# Antibody recognition of a PadR family regulator

This site asks one antibody to satisfy several kinds of chemistry at once. Its helices mix small and branched hydrocarbon side chains with charged ones, while neighbouring strands and loops present arginines, a proline and exposed backbone. A binder must cover the nonpolar parts without stranding polar groups away from water.

The target is a PadR family transcriptional regulator from Halosegnis longus, possibly one domain of it: MTAPADTELTRFQLHLLATVADTPAKGTAIQTQLETQYGSLGHARIYQNLDSLVEAGYVEKRPLDGRTNQYRLTDAGHEILAQEASFLIRYTTLEHPSEATRDDAADS

The starting antibody Fv is: VH: QVQLVQSGAELKKPGSSVKVSCKASGYDFTSKDMNWVKQAPGQGLEWIGRIDPGWDDTHYNQDFKDKATLTVDKSTNTAYMELSSLRSEDTAVYYCARQVFLVFDDWGQGTLVTVSS VL: DIQMTQSPSTLSASVGDRVTITCKASENIDVFLSWYQQKPGKAPKLLIYGAKLLETGVPSRFSGSGSGTDFTLTISSLQPDDFATYYCGQAYHRVPTFGQGTKVEVK

Modelled complex:
Amino acid sequence: MTAPADTELTRFQLHLLATVADTPAKGTAIQTQLETQYGSLGHARIYQNLDSLVEAGYVEKRPLDGRTNQYRLTDAGHEILAQEASFLIRYTTLEHPSEATRDDAADS
Amino acid sequence: QVQLVQSGAELKKPGSSVKVSCKASGYDFTSKDMNWVKQAPGQGLEWIGRIDPGWDDTHYNQDFKDKATLTVDKSTNTAYMELSSLRSEDTAVYYCARQVFLVFDDWGQGTLVTVSS
Amino acid sequence: DIQMTQSPSTLSASVGDRVTITCKASENIDVFLSWYQQKPGKAPKLLIYGAKLLETGVPSRFSGSGSGTDFTLTISSLQPDDFATYYCGQAYHRVPTFGQGTKVEVK
Repeated sequence: MTAPADTELTRFQLHLLATVADTPAKGTAIQTQLETQYGSLGHARIYQNLDSLVEAGYVEKRPLDGRTNQYRLTDAGHEILAQEASFLIRYTTLEHPSEATRDDAADS
Repeated sequence: QVQLVQSGAELKKPGSSVKVSCKASGYDFTSKDMNWVKQAPGQGLEWIGRIDPGWDDTHYNQDFKDKATLTVDKSTNTAYMELSSLRSEDTAVYYCARQVFLVFDDWGQGTLVTVSS
Repeated sequence: DIQMTQSPSTLSASVGDRVTITCKASENIDVFLSWYQQKPGKAPKLLIYGAKLLETGVPSRFSGSGSGTDFTLTISSLQPDDFATYYCGQAYHRVPTFGQGTKVEVK
């Protein structure tokens, strides 16, 4: 299922989507990973936005065990993430991995 | 550091089967797809399929769907590929490769499977 | 399936040469082209992803460019360690595919 064409992702939702792509897991693992970039985040903010991404058709959710859900990108989620990544890649001037950008150094 | 360690070389007769293993370490095994790639002698790379260890689903190259079966054992962080009804054209080095986003960033050392009568 | 066509198939070069390898995709793959290096008896090694981003630890003499269907790998000054076979590849489509390879060998 694809999301409506005129719906746009917030920066937070895009970062959450990318985090799910990297760590397709239960919500607490996704939250922990995103917090390496954002600092402490509220449980409600994470799960409300995960649910928004599920409703938009970018993320799918299913039971992992009796108490938790796991998340991964749908095909539409991969497509929108690729479109966003392409924009950033096209306009970056990064020439060498050893010459890290300001953003790359902060994440490591 | 990510490591993918594959089982050793196999010498097989036509009609038999072989199961190649790929043991992963250094990352959360269930967080990344595991892919398998064939390289026949003197030839390029051909994708066989992938398995999502967290979701337990597989996707196959149509050319290999009746040849290869991909499984995982999450308790040992090991991916497996079984090749059935071996023929001489199945002689190749087989690689496992981890997928991150849209790239294969880490590869196993390869397993030579030789099929000869 | 997306066909990946490399040129040339074999390239003879000397240390210090500038080496250029091209890869053409049969359909648009945006910037999602990777380059891999493979030495005899070894696994492929990721060099470049996103058409132009160097994997960690890859020497700066390697660079990549292109988008859409036409891509280029360049080695600005060939070193002895660079004699190898190079593959382009894409995993943008559901069926990943690779170029047929370019062998860079001593002249």

Structures and outcomes here are all predictions, with no measured affinities behind them. Numbering runs sequentially along each chain, and binder residues are marked heavy or light. Each round is compared with the baseline, the best design so far.

## Round 1: heavy T30S/G54P

Heavy T30 grazes target P24, and the backbone of heavy G54 hydrogen-bonds to target R62. The pair is predicted to be harmful. Both contacts survive, although light S60 leaves target H96. Proline may strain CDR-H2, but neither substitution is tested alone.

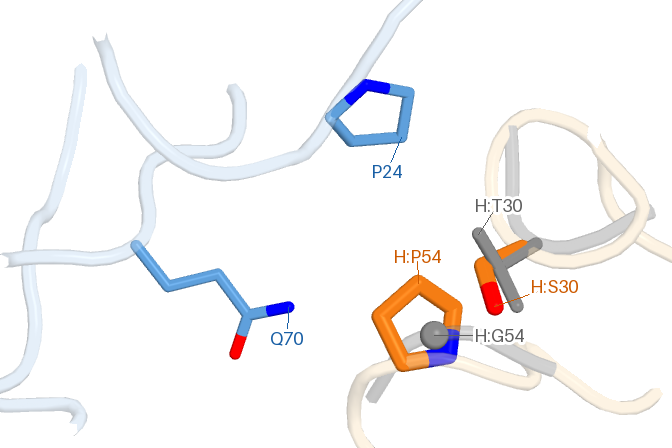
Heavy T30S/G54P near target P24 and Q70, with old side chains gray, new ones orange and target residues blue. Only one of the repeated predictions is pictured each time, with dashes for its possible hydrogen bonds; the text follows the consensus of the predictions, so the two can differ.

## Round 2: heavy D52L/F104L

Heavy D52 forms a salt bridge with target R72; heavy F104 has no lasting contact. Together the substitutions are predicted to be helpful and enter the baseline. Heavy L52 lies against target P24, whose backbone gains a hydrogen bond from heavy W55, while heavy L104 stays off the target. Covering the proline plausibly outweighs losing the salt bridge and the heavy G54 hydrogen bond, though F104L may contribute.

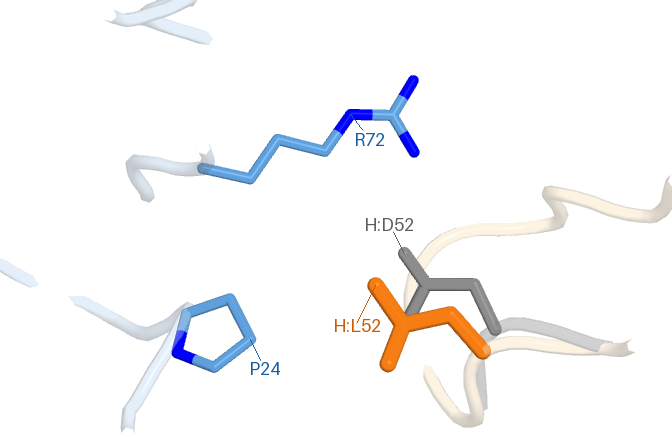
Heavy D52L with target P24 and R72.

## Round 3: heavy K32R

Heavy K32 pairs with the charge of target D22 and hydrogen-bonds to its backbone. Arginine is predicted to be harmful. It keeps only the salt bridge, suggesting that lysine's compact tip better suits the backbone.

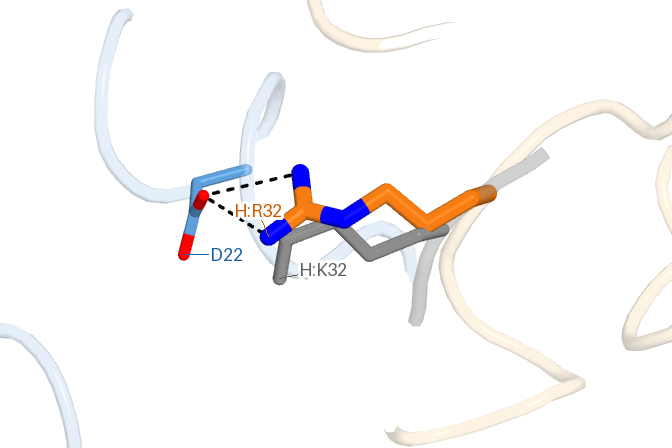
Heavy K32R with target D22.

## Round 4: heavy L52I, light K52R

Heavy L52 covers target P24. Light K52 rests against target I89 and hydrogen-bonds to the backbones of target I89 and T92. This combination is predicted to be very harmful. Light R52 preserves those interactions, but heavy I52 leaves the proline and only brushes target R72, making isoleucine's different branching the likelier cause.

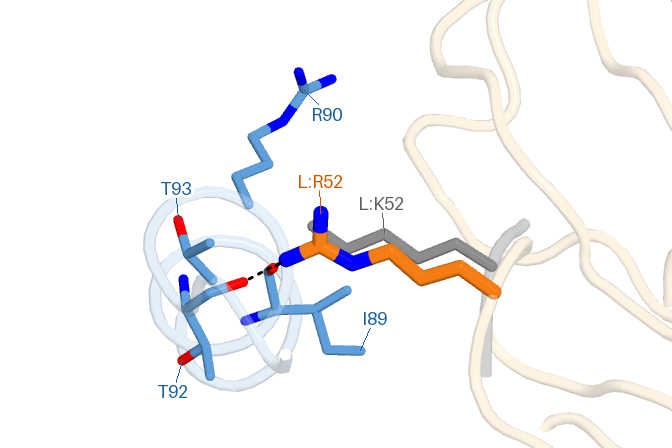
Light K52R with target I89, R90, T92 and T93.

## Round 5: light L33P/V95N

Neither light L33 nor light V95 consistently touches the target. Replacing both is predicted to be helpful, and the baseline adopts them. The new residues also stay clear, but light Y92 now hydrogen-bonds to target E79 and meets target A82, and light L54 reaches target H96. The benefit probably comes indirectly, through loop shape.

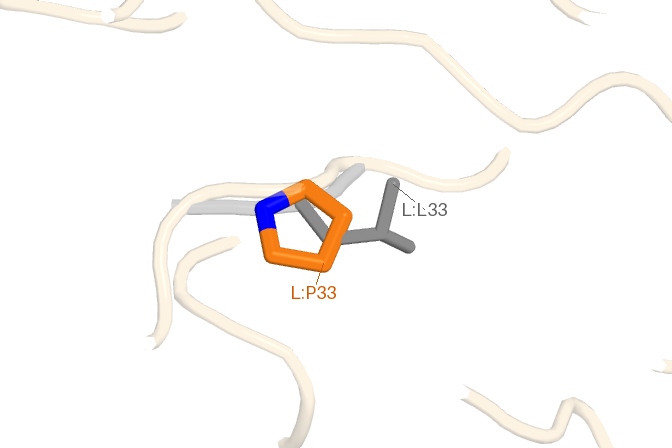
Light L33P, with no target residue close enough to draw.

## Round 6: heavy F101D, light L53V

Heavy F101 lies against target L81 and A82, and light L53 against target I89. The change is predicted to be very harmful. No reliable binding arrangement emerges. Placing a carboxylate against hydrocarbon is a likely cost, perhaps compounded by valine's shorter reach.

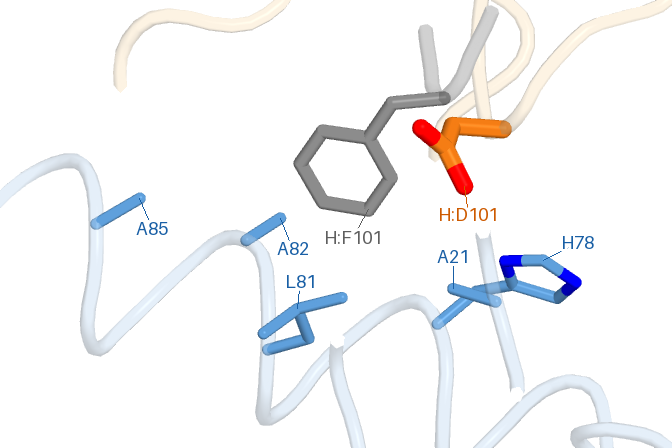
Heavy F101D with target A21, H78, L81, A82 and A85.

## Round 7: heavy F101Y, light T56G

Heavy F101 covers target L81 and A82, whereas light T56 has no regular partner. These substitutions are predicted to be harmful. Heavy Y101 contacts target D22 instead, and light G56 remains unengaged. The nonpolar patch may reject even a hydroxyl, although glycine's flexibility could also matter.

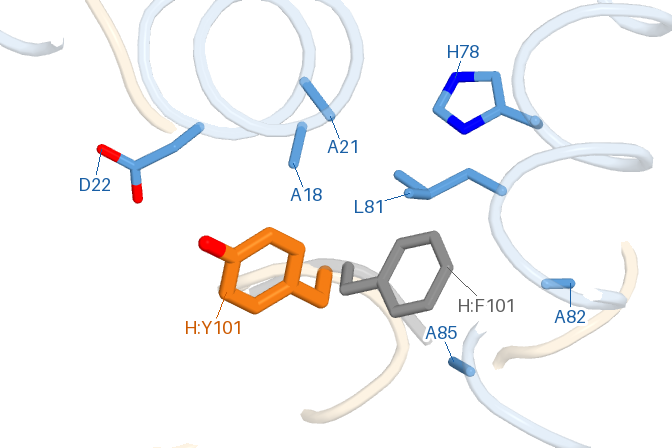
Heavy F101Y with target D22, L81, A82 and their neighbours.

## Round 8: light L54S/Y92R

Light L54 touches target H96; light Y92 hydrogen-bonds to target E79 and rests against target A82. The predicted effect is harmful. Light S54 scarcely reaches the histidine, and light R92 forms a salt bridge with the glutamate but abandons the alanine. Charge pairing apparently cannot repay the lost packing.

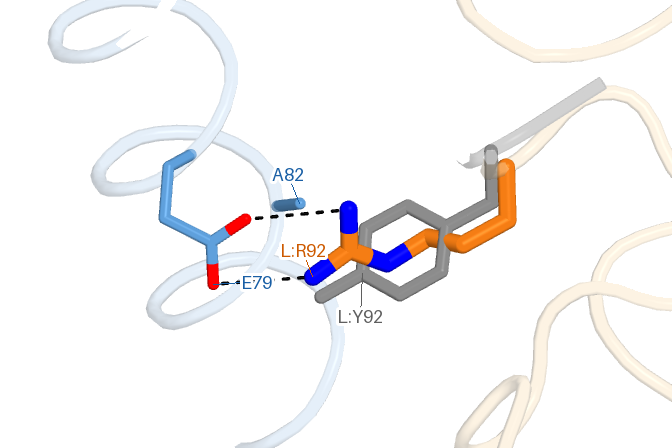
Light Y92R with target E79 and A82.

## Round 9: light T56I

Light T56 makes no persistent contact. Isoleucine is predicted to be harmless but no improvement, so the baseline stands. It skims target H96 while light L54 loses that contact, suggesting that this edge contributes little.

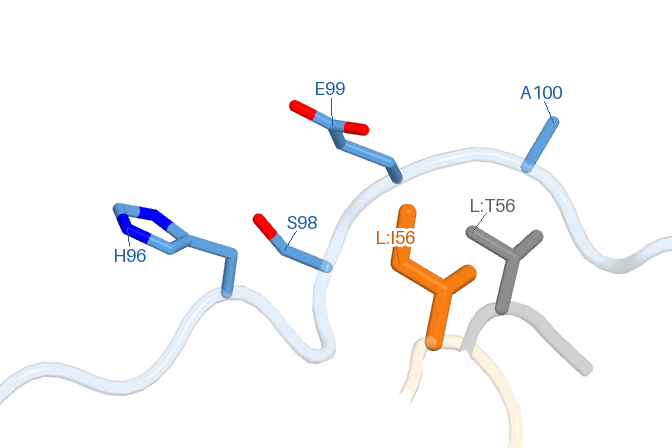
Light T56I with target H96, S98, E99 and A100.

## Round 10: heavy S31Y

Heavy S31 only brushes target D22, T23 and P24. Tyrosine is predicted to be very helpful and joins the baseline. Its ring lies across target T23, P24 and A25, while heavy W55 gives up packing against the proline. A broad aromatic face seems to cover loop surface that serine leaves open.

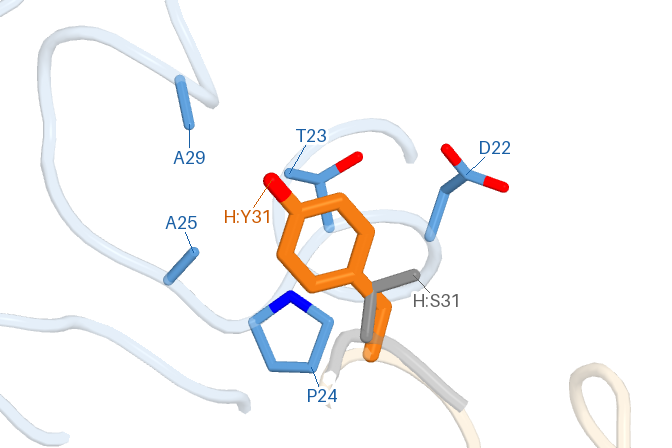
Heavy S31Y with target D22, T23, P24, A25 and A29.

## Round 11: light V31E/Y49Q

Light V31 nestles against target S86, I89 and R90; light Y49 has no stable contact. The pair is predicted to be harmful. Light Q49 stays unengaged, and light E31 gains a hydrogen bond to target S86 and a salt bridge with target R90. However, light D30, S67 and Y92 lose hydrogen bonds, so the glutamate may largely compete for partners already served.

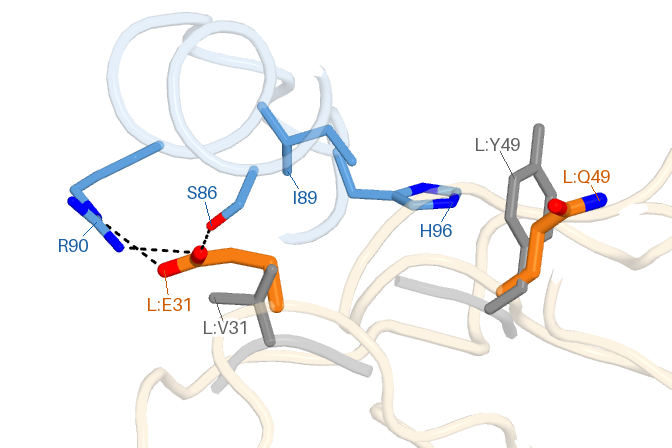
Light V31E/Y49Q with target S86, I89, R90 and H96.

## Round 12: heavy W55N

Heavy W55 spans target R62, Q70, Y71 and R72, hydrogen-bonding to target Q70 and the target P24 backbone. Asparagine is predicted to be very harmful. It retains only the glutamine, and the binder shifts, bringing heavy R50 near the like charge of target R72. The large indole probably anchors this side of the complex.

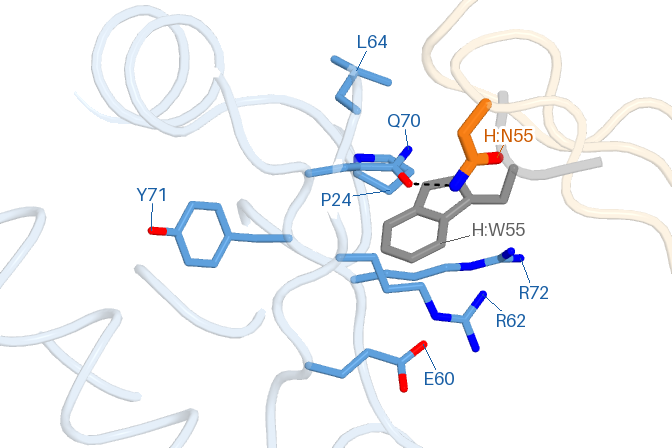
Heavy W55N with target P24, R62, Q70, Y71, R72 and their neighbours.

## Round 13: heavy Y31M, light Y92P

Heavy Y31 covers target T23, P24 and A25, and light Y92 engages target E79 and A82. Exchanging both is predicted to be very harmful. Heavy M31 misses target A25, light P92 disengages, and the binder moves. Both rings may help seat it, though their shares cannot be separated.

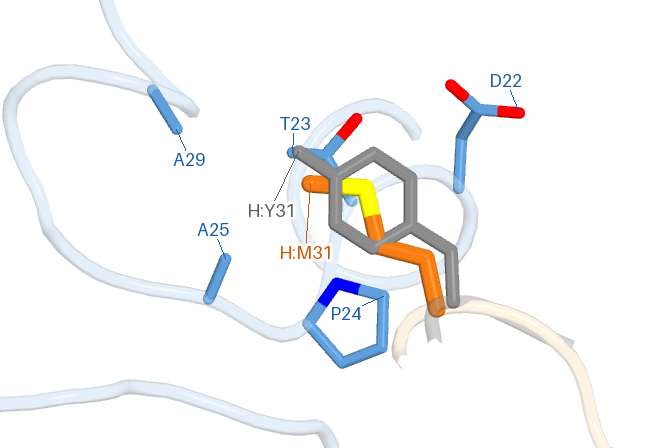
Heavy Y31M with target D22, T23, P24, A25 and A29.

## Round 14: heavy L102F, light K52Y

Heavy L102 grazes target A82; light K52 bonds to the backbones of target I89 and T92. Aromatics here are predicted to be harmful. Heavy F102 meets target A82 and light Y52 meets target I89 and T93, but the backbone bonds vanish. The binder also shifts, and heavy F101 loses target A82, possibly through crowding.

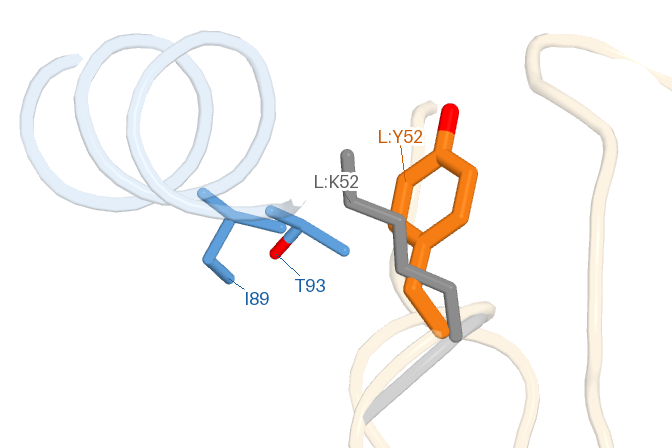
Light K52Y with target I89 and T93, the old binder overlaid on the new pose.

## Round 15: light K52L

Light K52 both touches target I89 and bonds to the nearby backbone. Leucine is predicted to be harmful. It keeps the packing without the hydrogen bonds, implying that lysine's amino group matters, probably by satisfying carbonyls at the helix end.

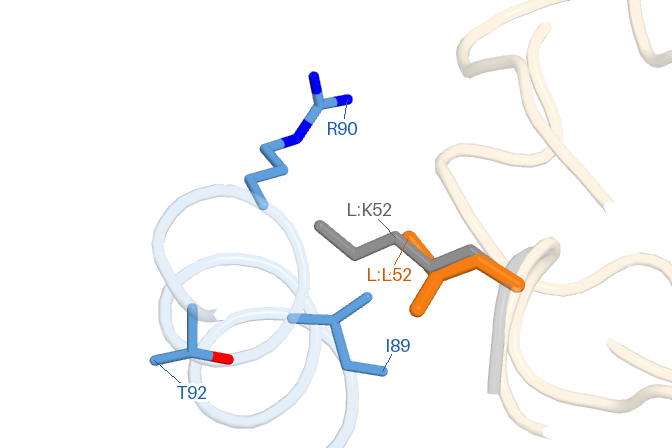
Light K52L with target I89, R90 and T92.

## Round 16: heavy G54P, light F32V

Heavy G54 now just skims target Q70, while light F32 covers target A82, A85 and S86. The predicted result is very harmful. Heavy P54 contacts the glutamine, but heavy W55 loses its backbone bond, and light V32 merely brushes target S86. Valine seems too small for this flat helix face; the proline may add to the cost.

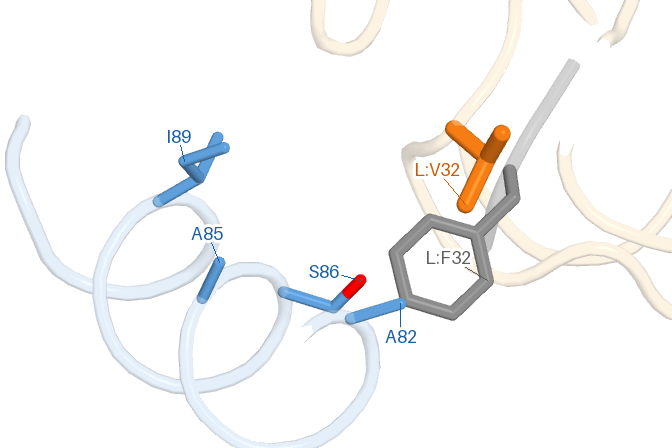
Light F32V with target A82, A85, S86 and I89.

## Round 17: heavy Y31S, light E55A

Heavy Y31 lies across target T23, P24 and A25; light E55 has no enduring contact. This pair is predicted to be very harmful. Light A55 remains unengaged, and heavy S31 again only grazes the loop. Since this reverses round 10, the missing ring is the probable cause.

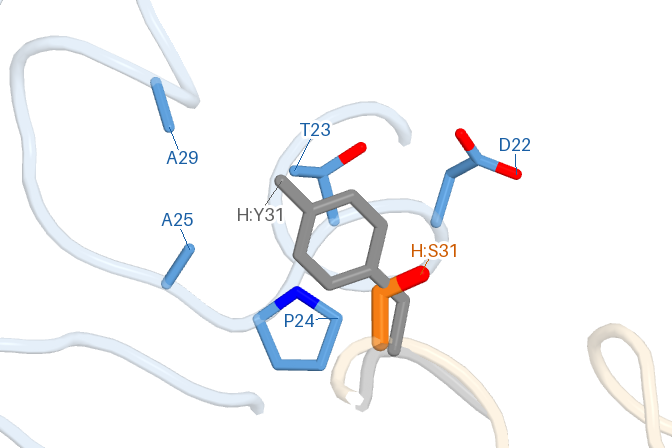
Heavy Y31S with target D22, T23, P24, A25 and A29.

## What the target wants

The best design, from round 10, carries heavy S31Y/D52L/F104L and light L33P/V95N: VH: QVQLVQSGAELKKPGSSVKVSCKASGYDFTYKDMNWVKQAPGQGLEWIGRILPGWDDTHYNQDFKDKATLTVDKSTNTAYMELSSLRSEDTAVYYCARQVFLVLDDWGQGTLVTVSS VL: DIQMTQSPSTLSASVGDRVTITCKASENIDVFPSWYQQKPGKAPKLLIYGAKLLETGVPSRFSGSGSGTDFTLTISSLQPDDFATYYCGQAYHRNPTFGQGTKVEVK

Its interface is modelled with confidence, and it is predicted to improve greatly on the start.

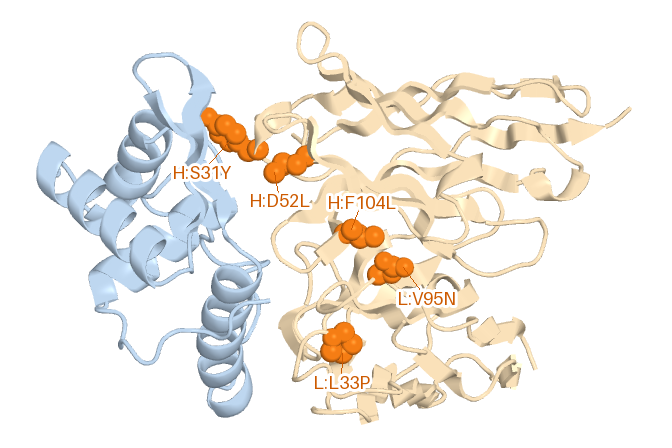
The final complex, with target pale blue, binder pale orange and substituted side chains as orange spheres.

The predictions favor broad rings over shallow surfaces. Single substitutions support heavy Y31 on the target's T23–A25 loop and heavy W55 across its strands. Paired substitutions suggest heavy L52 for target P24, heavy F101 and light F32 for the alanine-rich helix face, and light Y92 for target E79 and A82. Light V31 and L53 supply hydrocarbon around target I89, and light P33 and N95 may help indirectly.

Polar groups are favored where they fit precisely: heavy K32 at target D22, and a donor such as light K52 at the backbone of target I89 and T92. Heavy D57 and light D30 pair with target R72 and R90, respectively, though neither is varied.

The predictions discourage shrinking the rings, putting polar groups at heavy 101, introducing proline at heavy 54, and trading established packing or hydrogen bonds for a new salt bridge.